Target, ketosteroid isomerase from Mesorhizobium: MCEASPDLPELYAENTSVVHPFDPLKRPELVGREALRRHFGAMKGTPTIRLEPTNIHVHETADPEVIVAEFSYAGHVIESGEAVSYPCIFVMRVRNGEIVESRDYVDHVGSAEARGMLSDLMEKIRQKRLTSSANAG

Starting nanobody: QVQLQESGGGLVQAGGSLRLSCAASGSISDFEDVGWYRQAPGKQRELVAVISSGGANYADSVKGRFTISRDNAKNTVYLQMDSLRPEDTAVYYCNALGGYSPFFFYWGQGTQVTVSS

In silico complex, binder last:
């Protein structure tokens, strides 16, 4: 499971599924490798924080396809140099060397706080709760 | 680095219409949510409309009058504002949300909309 490839979408099966169960914005499942490419593409343009996975512990389960990876993202805020660390647990099903589904339990609030975005996050949560669910596309 | 640029604001009489545009320097298809917020004098910034893979969502105060749409080929998000009211007067900001860990908020500089009675 621990691959060092910078080409993260290629670790996933074409028909993969990724969810973030702790996402306070309740954003939808990422379905398929192409959705992951868009997700990772959005992250390339604005580094305000430099993070690496650290303290990685991989746990096998009774299901040989399923692993649990515990780790922390750790690093620093680029402008201030302030140290940042927040924990993650990924529960993944791996088949034929590819991730076919993943539940990514992430400290989204801790990440937002470390990056000075907590007020923006709280505003978005509040506003989404107030908006109508009608789709007028 | 992604930059967002709003245009289309101005002065309009009540009952009139405006169309706001938000042009992105990067690909807006890479973002989960792209949308519009507004801030009136003395008030907190509030969500107006957002478009995502699951469709569009609107604040109750603008539902039925405003329509958000996306043109991925032009890398632009639009807000069609019809039946404008004086209480719609505000600075309107484009916003894009991407990523999950970490996530990113990108904001434009804003465009003024003034609705006279």

Binder CDR3 lies between the target's His20–Leu30 region and helical residues including His39, Met43, Arg115 and Leu121. CDR1 meets target Arg27 and Ala42, while the framework reaches target Lys124 and Gln127. Numbering is sequential along each chain. All structures and binding outcomes here come from computation, not experiment. Each variant is compared with its parent, the best design so far.

Substituting Glu32 to Asp in CDR1 and Ser101 to Tyr in CDR3 gives a predicted gain. The shorter acid forms a salt bridge with target Arg27. Tyr101 gives up serine's hydrogen bond to target Tyr86 but reaches target His20, Tyr73 and Phe90, plausibly filling an aromatic pocket. Both substitutions are kept, their shares unresolved.

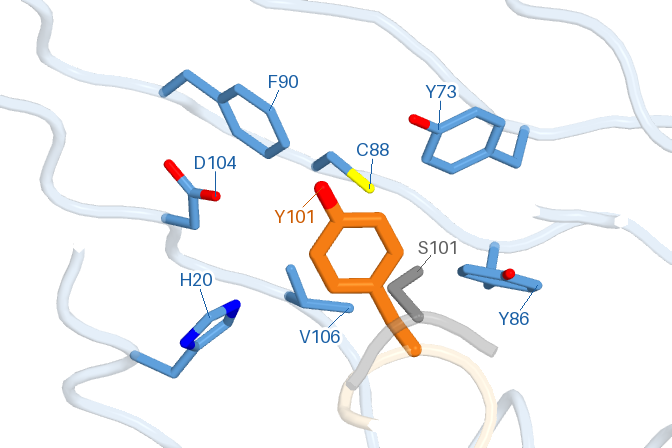
Ser101 to Tyr, with the old side chain gray, the new one orange, and target residues including His20, Tyr73 and Phe90 blue. In every panel, a dashed line is a polar contact in that particular model; only those that persist from model to model count as bonds in the text.

Changing Tyr100 to Arg and Pro102 to Val in CDR3 is predicted to improve binding. Arg100 preserves packing against target His20, Arg27, Leu30 and His39 and adds hydrogen bonds to target His39 and the Pro28 backbone, despite the like charge of Arg27. Val102 extends to target Cys2 and Tyr86. The pair is carried forward.

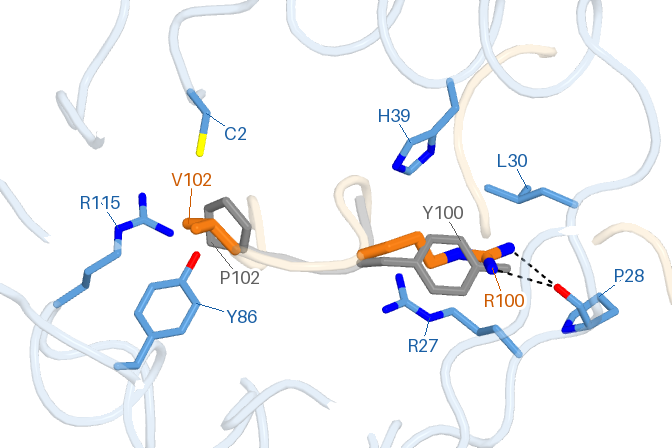
Tyr100 to Arg and Pro102 to Val, with target Arg27, Pro28, Tyr86 and Arg115.

Gly98 to Trp in CDR3 is predicted to be severely damaging. The glycine only grazes target Arg27 and Met43, and the variant cannot be placed reliably. The loop may need glycine's small size or backbone freedom.

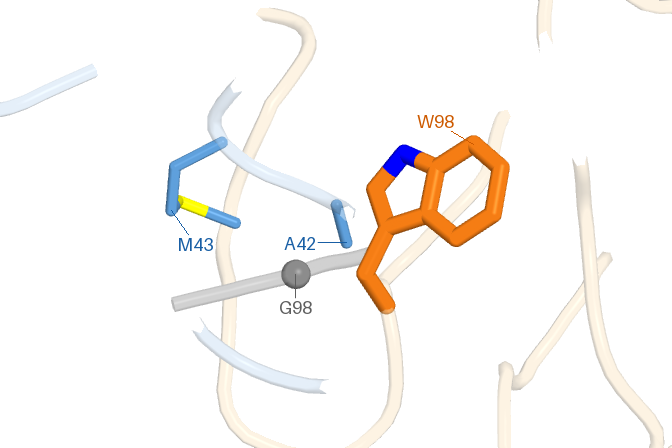
Gly98 to Trp, overlaid on the parent's pose beside target Ala42 and Met43.

Phe31 to Gln in CDR1 with Gly98 to Asn brings a large predicted loss. Binder Phe31 has no consistent target contact, and no dependable complex emerges. A need for glycine at 98 would fit, although Gln31 may contribute.

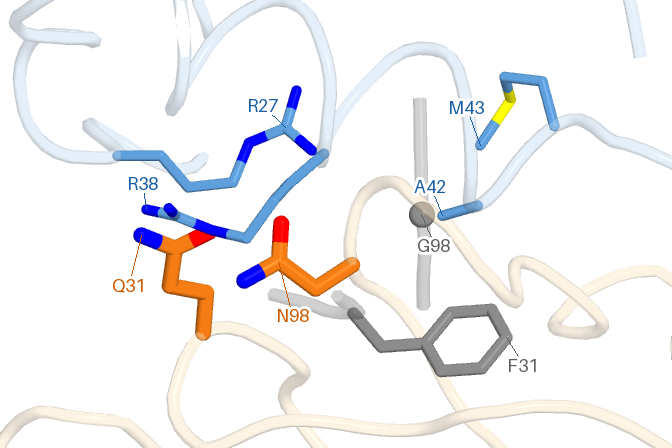
Phe31 to Gln and Gly98 to Asn on the parent's pose, with target Arg27, Arg38 and Met43.

Phe103 to Leu in CDR3 is expected to hurt. Leucine retains contact with target Leu121 and a backbone hydrogen bond to target Arg115, but loses target Pro24, Leu25, Arg27 and His108. It probably covers too little of this surface.

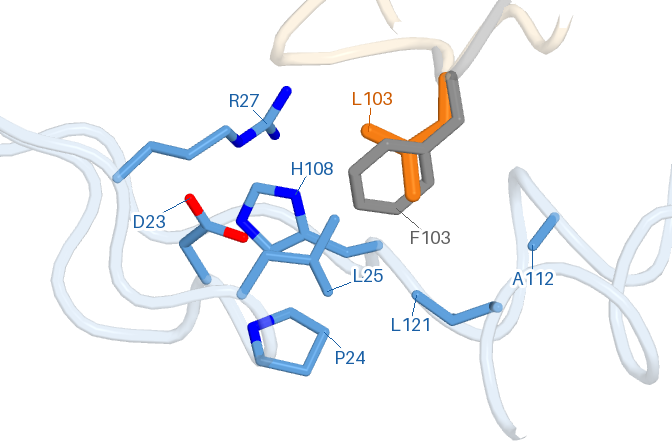
Phe103 to Leu, with target Leu25, His108 and Leu121.

Phe105 to Leu in CDR3 is expected to help, and enters the parent. Leucine stays against target Asp120 and Lys124 while releasing Met117 and Leu121. Binder Tyr101 meanwhile gains hydrogen bonds to target His20 and Tyr86 and contact with Phe40, suggesting that reduced bulk lets the loop settle better.

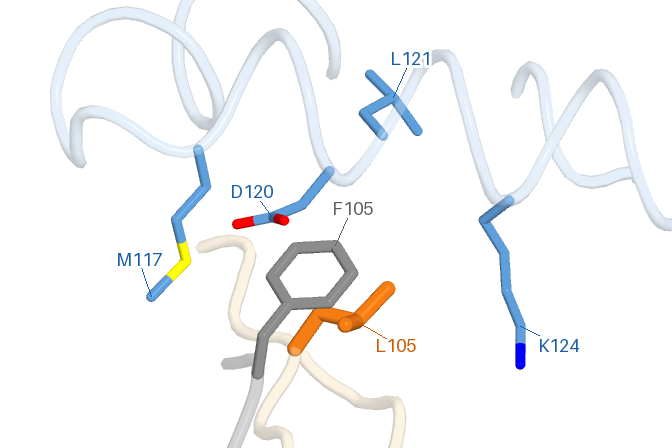
Phe105 to Leu, with target Met117, Asp120, Leu121 and Lys124.

Together, Gly99 to Thr, Arg100 to Val and Phe103 to Ser in CDR3 are predicted to diminish binding sharply. The binder shifts, losing hydrogen bonds from position 99 to target Arg27 and from 100 to target His20 and Pro28. Serine lacks the phenyl ring's packing against target Ala112, Met117 and Leu121. No single substitution can be blamed.

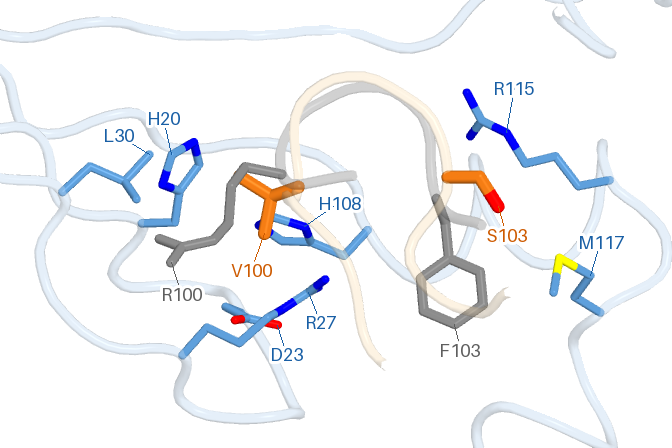
Arg100 to Val and Phe103 to Ser, with target His20, Arg27 and Met117.

Phe103 to Tyr is predicted to impair binding. Tyrosine hydrogen-bonds to target Asp23 and meets Leu25, Arg27 and His108, but leaves target Ser111, Ala112 and Met117. The hydroxyl may draw the ring from a better, largely nonpolar seat.

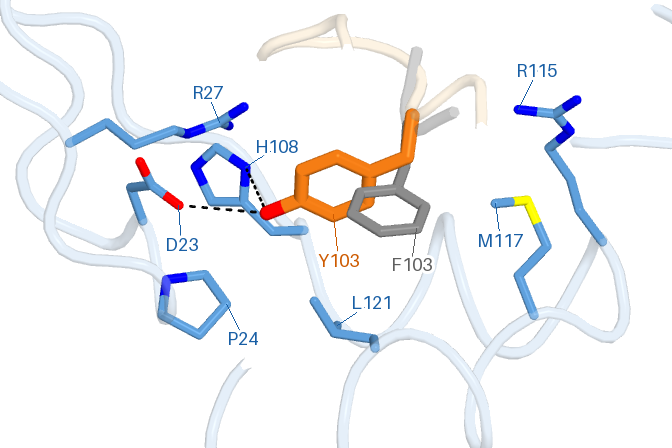
Phe103 to Tyr, with target Asp23, His108 and Met117.

Ser27 to Pro in CDR1 with Phe104 to Trp in CDR3 is predicted to be tolerated, with little net change. Binder position 27 still makes no lasting contact, while the larger ring adds target Ala42 alongside Met43. The parent is retained.

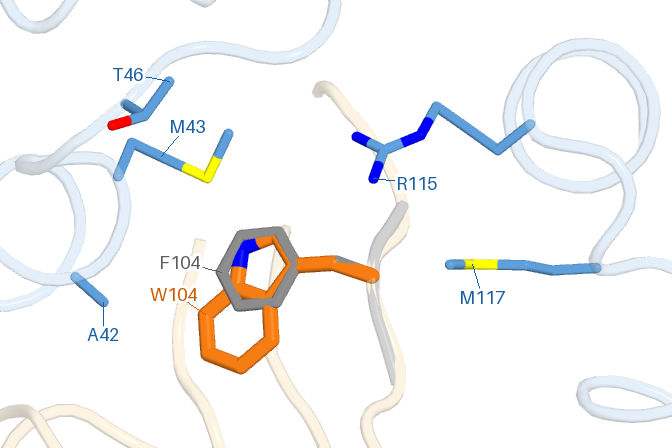
Phe104 to Trp, with target Ala42, Met43 and Thr46.

Asp33 to Ser in CDR1 with Arg100 to Phe is expected to hurt greatly. No credible pose is found. Serine cannot keep the salt bridge to target Lys124, and a phenyl ring offers no hydrogen bond to target His20 or Pro28; either could matter.

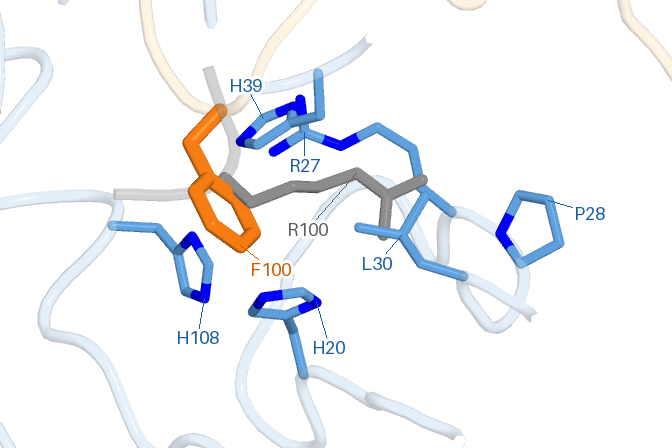
Arg100 to Phe on the parent's pose, with target His20, Pro28 and His39.

Arg100 to Lys alone produces a large predicted loss, leaving the binding mode uncertain. Positive charge is evidently insufficient. Arginine's flat guanidinium group probably combines packing and hydrogen bonding around target His20 and Pro28 in a way that lysine's amine cannot.

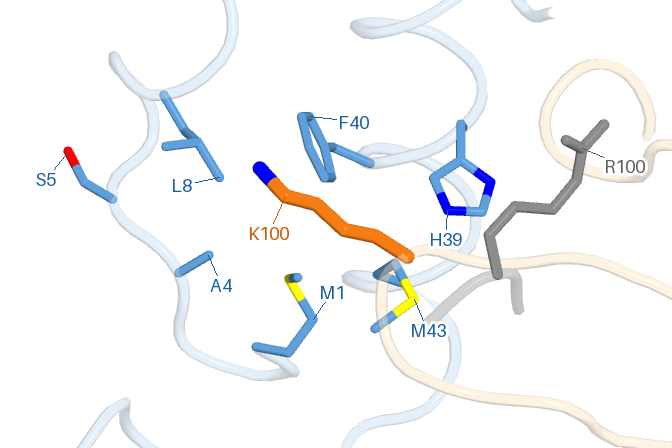
Arg100 to Lys, overlaid on the parent's pose with target His39, Phe40 and Met43.

Combining Arg100 to Lys, Phe104 to Tyr and Tyr106 to Gly in CDR3 is predicted to impair binding severely. In the parent, Phe104 rests on target Met43 and Tyr106 brushes target Arg115. The variant has no reliable placement, which the lysine alone could explain.

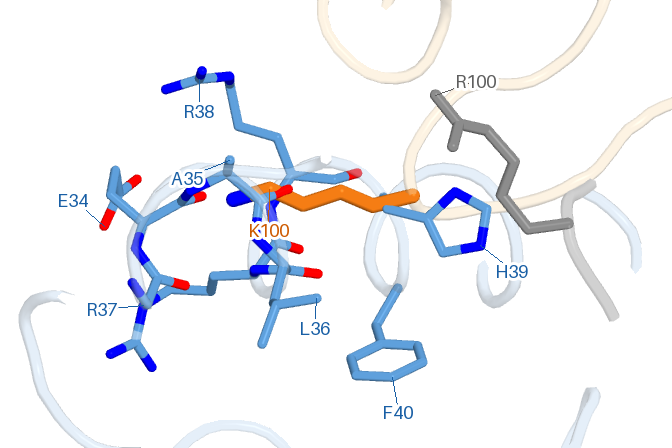
Arg100 to Lys on the parent's pose, with target Arg38, His39 and Phe40.

Asn95 to Asp, Phe104 to Leu and Leu105 to His, all in CDR3, are predicted to be highly damaging. The original residues hydrogen-bond to target Lys124, touch target Met43, and lie against target Asp120 and Lys124, respectively. Without a trustworthy pose, the cause remains open.

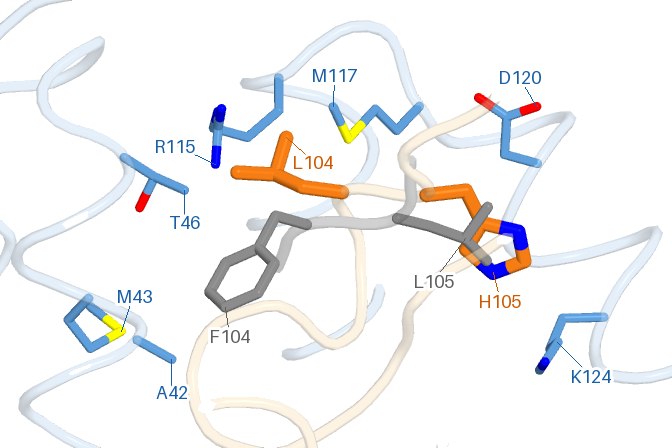
Phe104 to Leu and Leu105 to His on the parent's pose, with target Met43, Asp120 and Lys124.

Ser53 to Trp in CDR2, Arg100 to Tyr and Phe103 to Ile give a large predicted loss. Trp53 reaches target Arg38, and Tyr100 preserves much of arginine's packing. However, Ile103 leaves target Ala112, Met117 and Leu121, and binder Tyr101 loses its hydrogen bonds to target His20 and Tyr86, suggesting a less well seated loop.

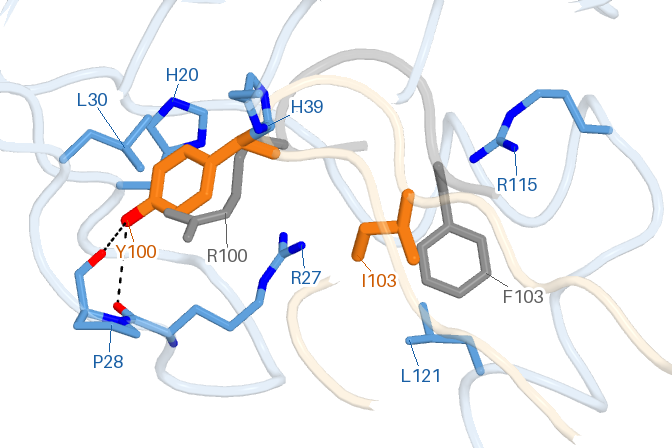
Arg100 to Tyr and Phe103 to Ile, with target His20, Arg27 and Leu121.

Asp32 to Gln with Gly99 to Gln is predicted to diminish binding greatly. No convincing complex is modelled. Both parent residues engage target Arg27, by a salt bridge and a backbone hydrogen bond respectively, so lost charge or added bulk could be responsible.

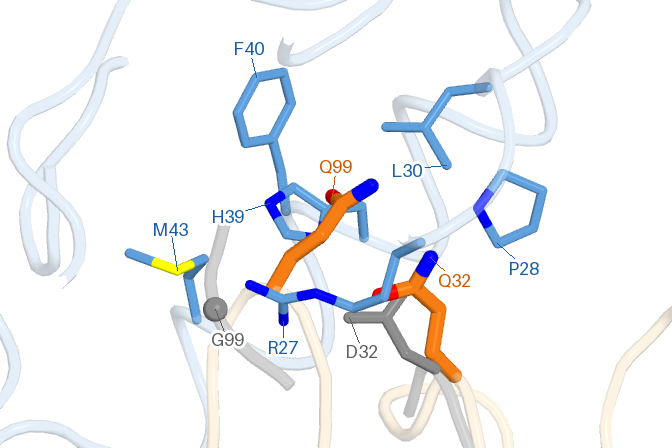
Asp32 to Gln and Gly99 to Gln on the parent's pose, with target Arg27, Pro28 and His39.

Ser29 to Thr in CDR1 is predicted to be neutral and is not adopted. Either residue merely skims target Arg38, so the added methyl group probably has little to engage.

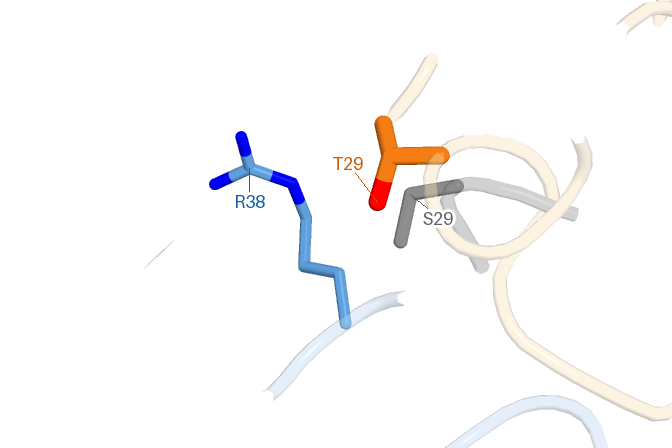
Ser29 to Thr, with target Arg38.

Ser27 to Pro and Asp30 to Gly in CDR1, with Phe104 to Trp, are predicted to boost binding, and all are kept. Gly30 loosens contact with target Arg38 and Ala42, while binder Pro27 now meets target Gly41 and Ala42, and binder Phe31 also reaches Ala42. Trp104 stays on target Met43. Binder Tyr106 gains a hydrogen bond to target Arg115, though Gly99 loses its bond to target Arg27. Because Pro27 and Trp104 together are neutral, Gly30 appears decisive in this combination, perhaps by letting CDR1 rearrange.

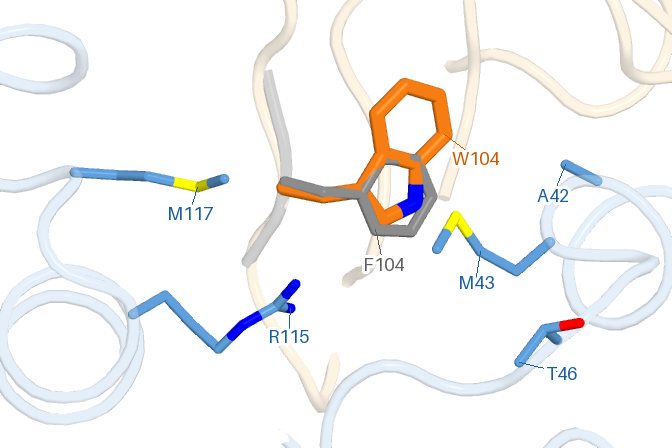
Phe104 to Trp, with target Met43, Arg115 and Met117.

This variant is the best overall, with a confidently modelled interface and a large predicted gain over the start: QVQLQESGGGLVQAGGSLRLSCAASGPISGFDDVGWYRQAPGKQRELVAVISSGGANYADSVKGRFTISRDNAKNTVYLQMDSLRPEDTAVYYCNALGGRYVFWLYWGQGTQVTVSS

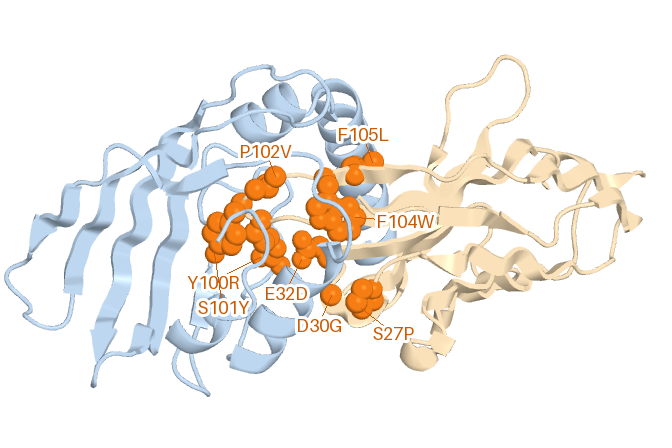
The final complex, with the target pale blue, the binder pale orange and side chains that differ from the start as orange spheres.

The predictions favor an interface carried by binder CDR3: arginine at 100 for packing and hydrogen bonds around target His20 and Pro28, tyrosine at 101 in the aromatic pocket, and phenylalanine at 103 against target Ala112, Met117 and Leu121. Valine fits at 102, phenylalanine or tryptophan serves at 104, and leucine is preferred to phenylalanine at 105. In CDR1, the favored design pairs aspartates at 32 and 33 with target Arg27 and Lys124, and combines Gly30 with Pro27. The predictions argue against tryptophan at binder position 98, lysine at 100, and leucine or tyrosine at 103. Other replacements of Gly98, Gly99 or Arg100, and removal of the charge at 32 or 33, also look unfavorable, although that evidence comes only from combined substitutions.